# Editing a nanobody against a Massilia lysozyme inhibitor

The target is a lysozyme inhibitor from Massilia: MAAATCSLLPAGAESLCAPHEPVVFACHVGTKIVSLCRPAEGEGVLSYRFGRPAALEMRYPEPGRPVRSAFTVSTLPLVGGGETTVAFERGGYTYTVYSRVARGADGATPEFEDGLLVKRRGKVVSKLRCEDGGEGFREPVAEWKMK

The starting binder is a nanobody, numbered sequentially along its chain: EVQLVESGGGLVQPGGSLRLSCAASGRISSNSVMAWYRQAPGKGRELVAGILLDGSTNYADSVKGRFTISRDNAKNTLYLQMNSLRPEDTAVYYCVAQRLPDGSSSGGFYLAKRYWGQGTLVTVSS

Predicted structure:
Amino acid sequence: MAAATCSLLPAGAESLCAPHEPVVFACHVGTKIVSLCRPAEGEGVLSYRFGRPAALEMRYPEPGRPVRSAFTVSTLPLVGGGETTVAFERGGYTYTVYSRVARGADGATPEFEDGLLVKRRGKVVSKLRCEDGGEGFREPVAEWKMK
Amino acid sequence: EVQLVESGGGLVQPGGSLRLSCAASGRISSNSVMAWYRQAPGKGRELVAGILLDGSTNYADSVKGRFTISRDNAKNTLYLQMNSLRPEDTAVYYCVAQRLPDGSSSGGFYLAKRYWGQGTLVTVSS
Repeated sequence: MAAATCSLLPAGAESLCAPHEPVVFACHVGTKIVSLCRPAEGEGVLSYRFGRPAALEMRYPEPGRPVRSAFTVSTLPLVGGGETTVAFERGGYTYTVYSRVARGADGATPEFEDGLLVKRRGKVVSKLRCEDGGEGFREPVAEWKMK
Repeated sequence: EVQLVESGGGLVQPGGSLRLSCAASGRISSNSVMAWYRQAPGKGRELVAGILLDGSTNYADSVKGRFTISRDNAKNTLYLQMNSLRPEDTAVYYCVAQRLPDGSSSGGFYLAKRYWGQGTLVTVSS
């Protein structure tokens, strides 16, 4: 029996990107997927997608409503590590896709974490952590911007 | 592009030792966190040991005193010395590395990709 299939490979996250779109970020949060894609049209422009493979819940920027400089990329030093974020604002909410490593809650062991943080008026209203095995941001930041 | 390749796994009796290696195909900057994870059948991945940016080494409680992580920057290689092995240590062991910004990148460039190896199987059995 082919017993060694999926359990021997690092779990790569399924994405909500089209087959020909480079995947910048993707992870599972329960039954849903967080993705950042570089669409084939609009070179260098990121597209945020959230939902189930057959049932997209959110896409930003919305089709037909372009947004200049829709995403903000930043870095933050952390104890023993660091964090990269890609964020946008929509409808009074700030959506932050992050990948980080830092000293964990036990004060010693490194903790790798990817996820989605949603804030309203500076207050966290949702935090969704990716399942283990994520690959962070797969492309350099400069390749994400439009000319 | 970095590829991580683990080696050194195998079958060993309880009480035995193994040394795992993780060779990087590209240069990993000193501003990287590296670690070993393991995944037993039917379980999630768990951290085994890590080397943080300040060079400190850390271990899961289940392996303290038995396992030693080390890194040879000149050879681009991460090691895990595993002594006093137990059946509970049976798992696929994965190397992971994440490069972090050092604040010196021009133009605001930043790579945050996390690299995983393909894993090496360790079986501890009589």

All structures here are computer models, and every effect on binding is predicted from them rather than measured.

## Glutamine 98 to aspartate

What does changing glutamine 98 to aspartate in the binder's CDR3 do?

The design scores far below the starting baseline. Gln98 hydrogen-bonds to target Ser99 and lies against Val101 and Phe112, whereas the shorter aspartate only grazes Val101, and the binder shifts. Lost reach and a poorly paired charge are plausible causes.

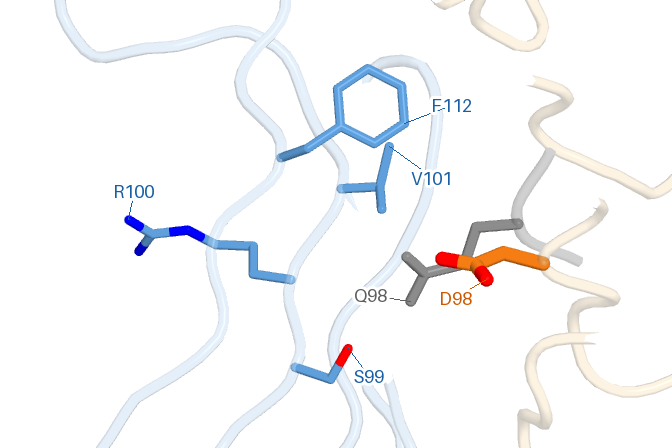
Glutamine 98 (gray) to aspartate (orange), with target Ser99, Val101 and Phe112 in blue. In every panel, a dashed line is a polar contact in that particular model; some don't hold up in repeat predictions, and the text doesn't count them.

## Leucine 52 to phenylalanine

How does leucine 52 to phenylalanine fare in CDR2?

Predicted binding is stronger, and this design becomes the baseline. The ring keeps leucine's contacts with target Arg103 and Pro110 and adds Gly80 and Ala108, suggesting that it covers this patch more fully. New hydrogen bonds elsewhere, including one from binder Arg114 to the backbone of target Arg100, may also contribute.

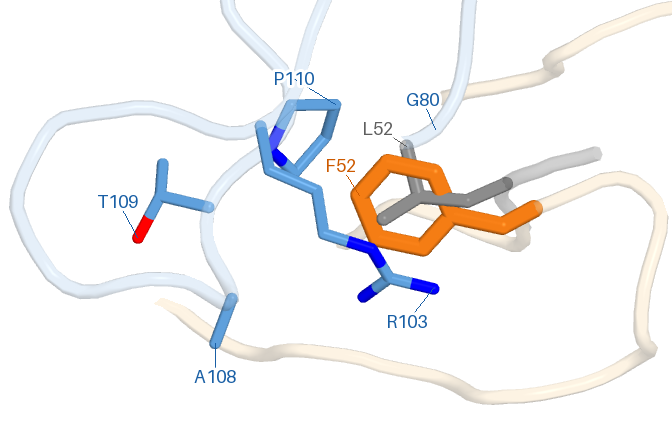
Leucine 52 to phenylalanine, with target Gly80, Arg103, Ala108 and Pro110.

## Glutamine 98 to aspartate, with Phe52

With binder Phe52 in place, what comes of glutamine 98 to aspartate?

It scores far below the baseline. Gln98 bonds to target Ser99 and touches Phe112, but the edited binder cannot be placed reliably, so its contacts are unknown. Glutamine stays.

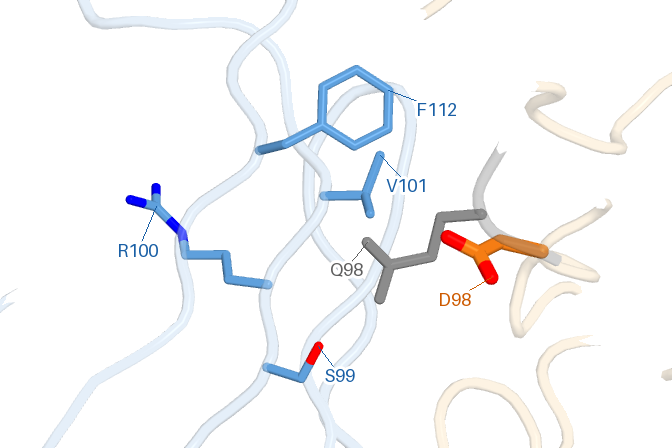
Glutamine 98 to aspartate, with target Ser99 and Phe112.

## Arginine 114 to glutamate

What if CDR3 reverses a charge, with arginine 114 to glutamate?

Predicted binding is far weaker. Binder Arg114 forms a salt bridge with target Asp114 and hydrogen-bonds to target Ser99 and the backbones of Arg100 and Gly134. Glutamate still meets target Phe112 and Glu135, but loses those bonds and brings a negative charge near Asp114, which probably repels it.

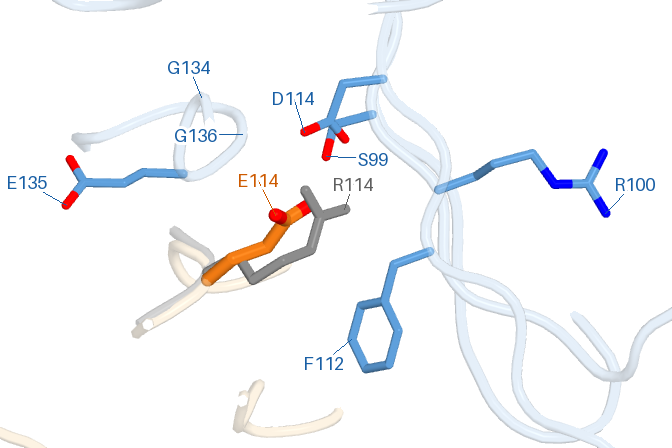
Arginine 114 to glutamate, with target Ser99, Asp114 and Glu135.

## Valine 33 to glycine

How does the interface respond to valine 33 to glycine in CDR1?

This design scores far below the baseline. Valine rests against target Val101 and Phe112, while glycine hardly reaches Phe112. Removing the side chain likely leaves a gap in a hydrophobic patch and may loosen the binder's backbone.

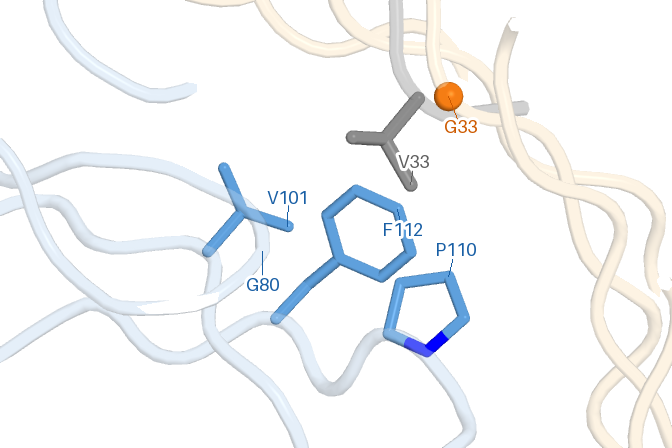
Valine 33 to glycine, with target Val101 and Phe112.

## Leucine 53 to alanine

What follows from trimming leucine 53 to alanine in CDR2?

The design scores above the baseline and replaces it, carrying Phe52 and Ala53 forward. Leu53 has no lasting contact with the target once Phe52 is present, and neither does alanine, so the contacts do not explain the gain.

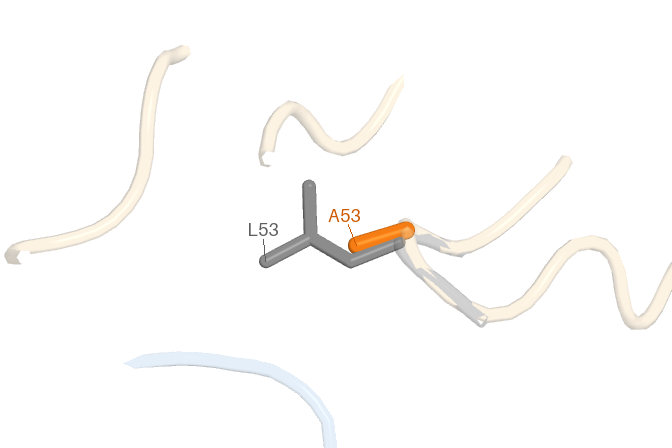
Leucine 53 to alanine, with no target residue close enough to show.

## Lysine 113 to aspartate

Where does lysine 113 to aspartate, in CDR3, leave the design?

Its predicted binding is far weaker. Lys113 lies along target Glu135 and Arg138, whereas aspartate makes no persistent contact. The neighbouring binder Arg114 also loses hydrogen bonds to the backbones of target Gly134 and Glu135, so the damage appears to spread.

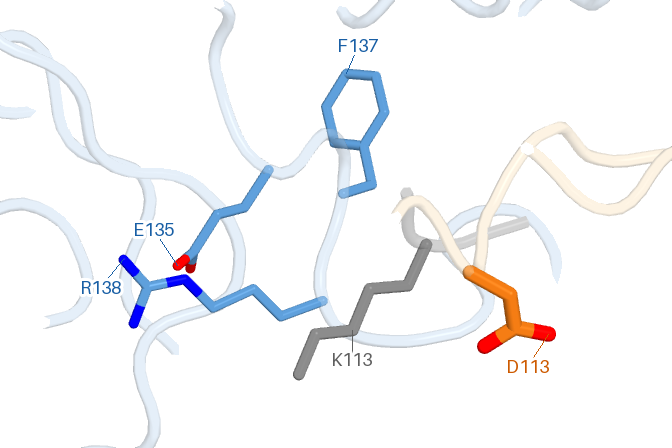
Lysine 113 to aspartate, with target Glu135 and Arg138.

## Lysine 113 to tyrosine

What about an aromatic side chain there, with lysine 113 to tyrosine?

This also scores far below the baseline, so lysine stays. Tyrosine meets target Glu139 and Pro140 instead of Glu135 and Arg138. The binder shifts, and its Leu47 leaves target Thr109 and Pro110. Both replacements suggest that lysine's flexible, positively charged chain suits this site.

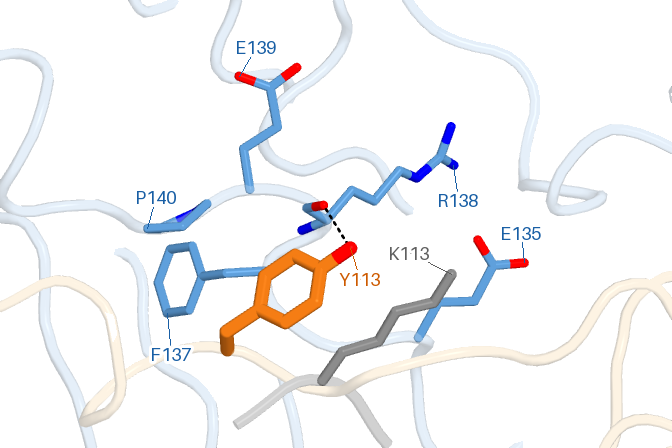
Lysine 113 to tyrosine, with target Glu135, Arg138, Glu139 and Pro140.

## Arginine 114 to glutamate, with Ala53

How does arginine 114 to glutamate behave now that the binder carries Ala53?

Predicted binding is again far weaker. This time glutamate keeps the hydrogen bond to target Ser99, but like charges still replace the salt bridge to target Asp114. Keeping the Ser99 bond is apparently not enough.

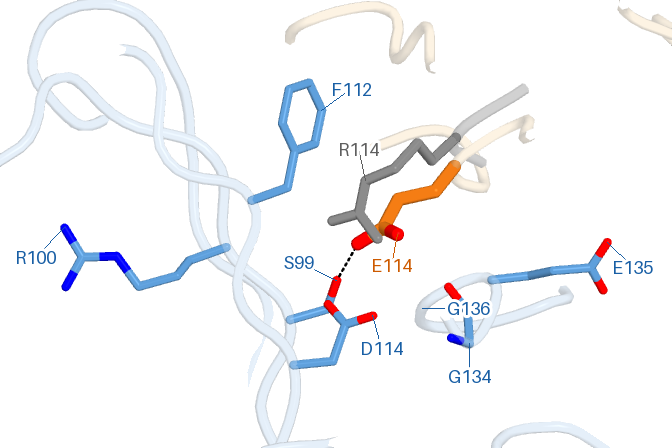
Arginine 114 to glutamate, with target Ser99, Arg100 and Asp114.

## Leucine 111 to phenylalanine

What is the effect of leucine 111 to phenylalanine in CDR3?

The design scores below the baseline. Leu111 nestles against target Ser99, Arg100 and Val101, and its backbone hydrogen-bonds to target Thr84. Phenylalanine trades all of this for contact with target Pro140, perhaps because the rigid ring cannot fit where leucine sits.

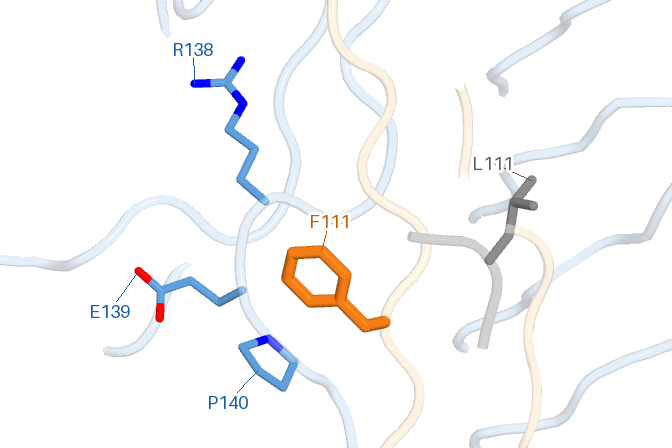
Leucine 111 to phenylalanine, with the old binder overlaid on the new pose near target Arg138, Glu139 and Pro140.

## Tyrosine 110 to glycine

How much does changing tyrosine 110 to glycine in CDR3 matter?

Predicted binding is about the same, and the baseline keeps tyrosine. The ring touches target Thr84 and Pro140, while glycine only brushes Thr75 and Thr84. The ring's contacts seem to contribute little overall.

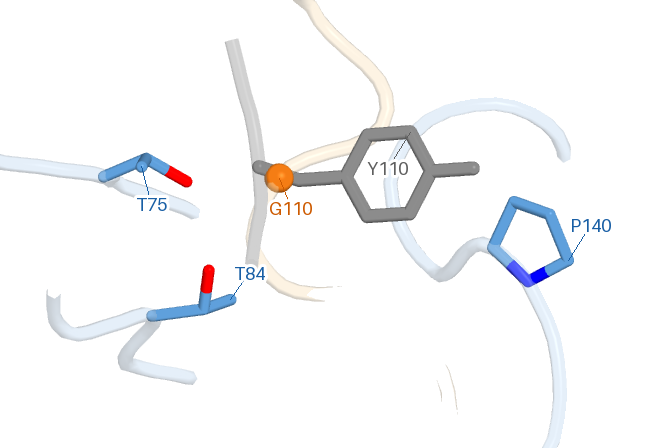
Tyrosine 110 to glycine, with target Thr75, Thr84 and Pro140.

## Asparagine 58 to aspartate

What happens when asparagine 58 to aspartate adds a charge to CDR2?

The design scores above the baseline, so Asp58 is carried forward with Phe52 and Ala53. Both side chains touch target Ala108 and Thr109, leaving the gain unexplained by contacts. Attraction to nearby target Arg103 is conceivable, but Asp58 forms no salt bridge.

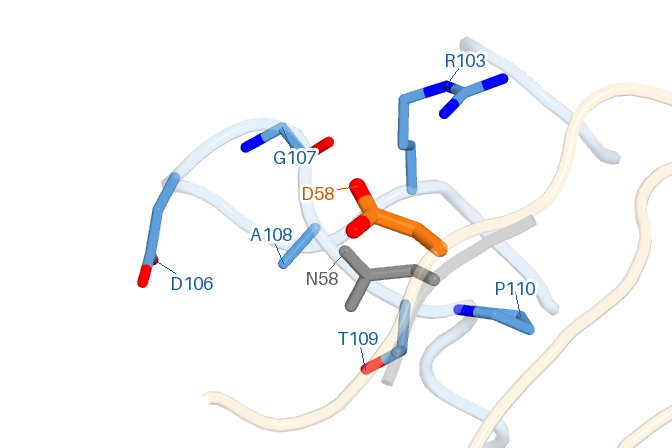
Asparagine 58 to aspartate, with target Arg103, Ala108 and Thr109.

## Arginine 114 to serine

How does a small, neutral replacement, arginine 114 to serine, compare?

It scores far below the baseline, and no dependable binding arrangement emerges. Serine lacks the charge and length with which arginine links target Asp114, Arg100 and Gly134. Taken with the glutamate designs, this suggests that losing arginine is costly even without added repulsion.

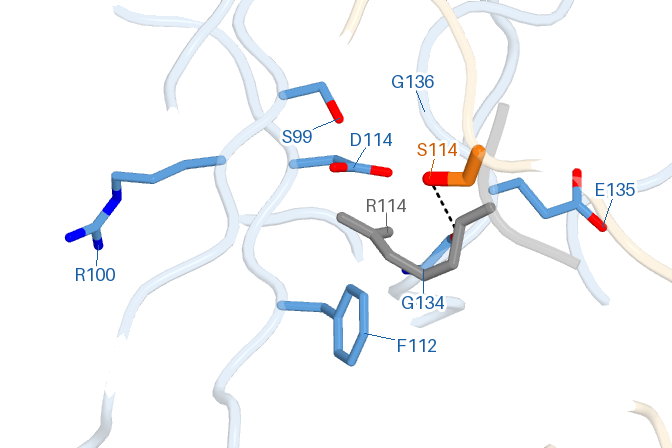
Arginine 114 to serine, with target Arg100, Asp114 and Gly134.

## Leucine 100 to tryptophan

What does enlarging leucine 100 to tryptophan in CDR3 bring?

Predicted binding is far weaker. Leucine touches target Gly81, and tryptophan extends to Gly82 and Val101 too. However, binder Phe109 loses its backbone hydrogen bond to target Thr75, and binder Phe52 parts from target Thr109. The bulky ring may disturb more than it adds.

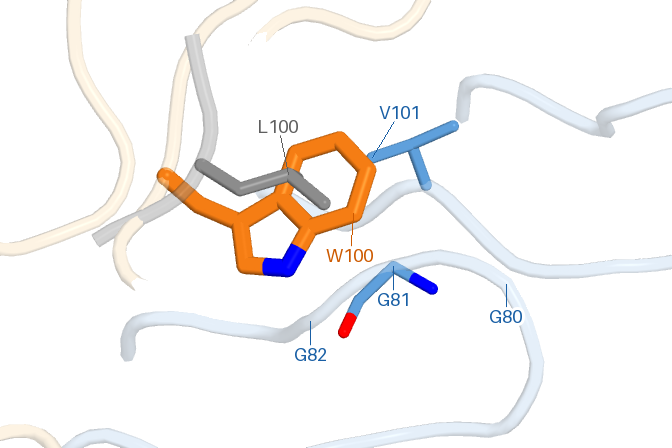
Leucine 100 to tryptophan, with target Gly81, Gly82 and Val101.

## Glycine 50 to glutamate

What results from glycine 50 to glutamate in CDR2?

The design scores far below the baseline. Glycine only skims target Pro110. Glutamate presses against it, but the binder shifts, and its Leu47 and Phe52 lose target Thr109. There is probably too little room here for a long, charged side chain.

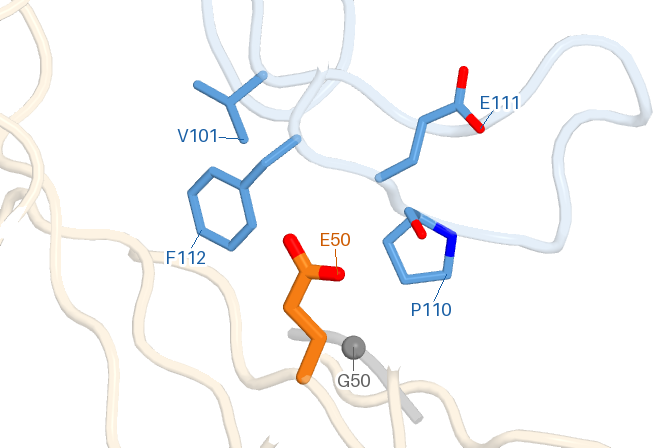
Glycine 50 to glutamate, with target Pro110, Glu111 and Phe112.

## Phe52, Ala53 and Asp58 together

The best design combines leucine 52 to phenylalanine, leucine 53 to alanine and asparagine 58 to aspartate, all in CDR2, and scores far above the start.

Its sequence is: EVQLVESGGGLVQPGGSLRLSCAASGRISSNSVMAWYRQAPGKGRELVAGIFADGSTDYADSVKGRFTISRDNAKNTLYLQMNSLRPEDTAVYYCVAQRLPDGSSSGGFYLAKRYWGQGTLVTVSS

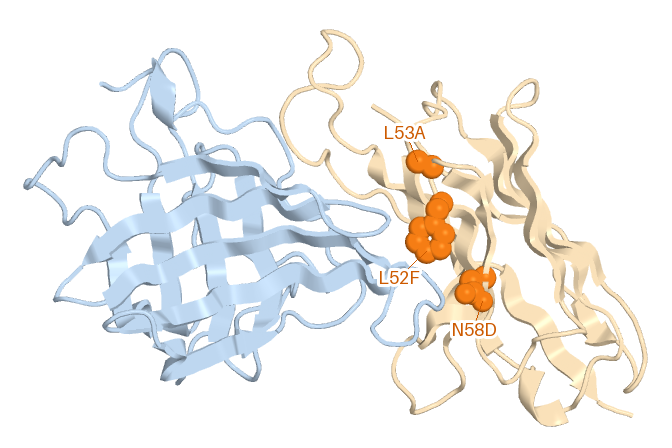
The final complex, with the target pale blue, the binder pale orange and the edited side chains as orange spheres.

What does this target want from a binder? The predictions favor arginine at binder position 114, pairing with target Asp114 and hydrogen-bonding to the surrounding backbone, with lysine at 113 alongside target Glu135 and Arg138. They also favor hydrophobic cover for target Phe112 and Pro110, supplied by binder Val33 and Phe52 along with the untested Tyr37, Leu47 and Val96.

Elsewhere in the binder, they prefer leucine to aromatic rings at 100 and 111, glycine to glutamate at 50, and glutamine to aspartate at 98, although Gln98 has no steady contact in the final model. Alanine at 53 and aspartate at 58 help for unclear reasons, while the ring at 110 seems dispensable. For stronger predicted binding, avoid acidic side chains at 50, 98, 113 and 114, stripping Val33 or Arg114, and adding bulk that displaces existing contacts.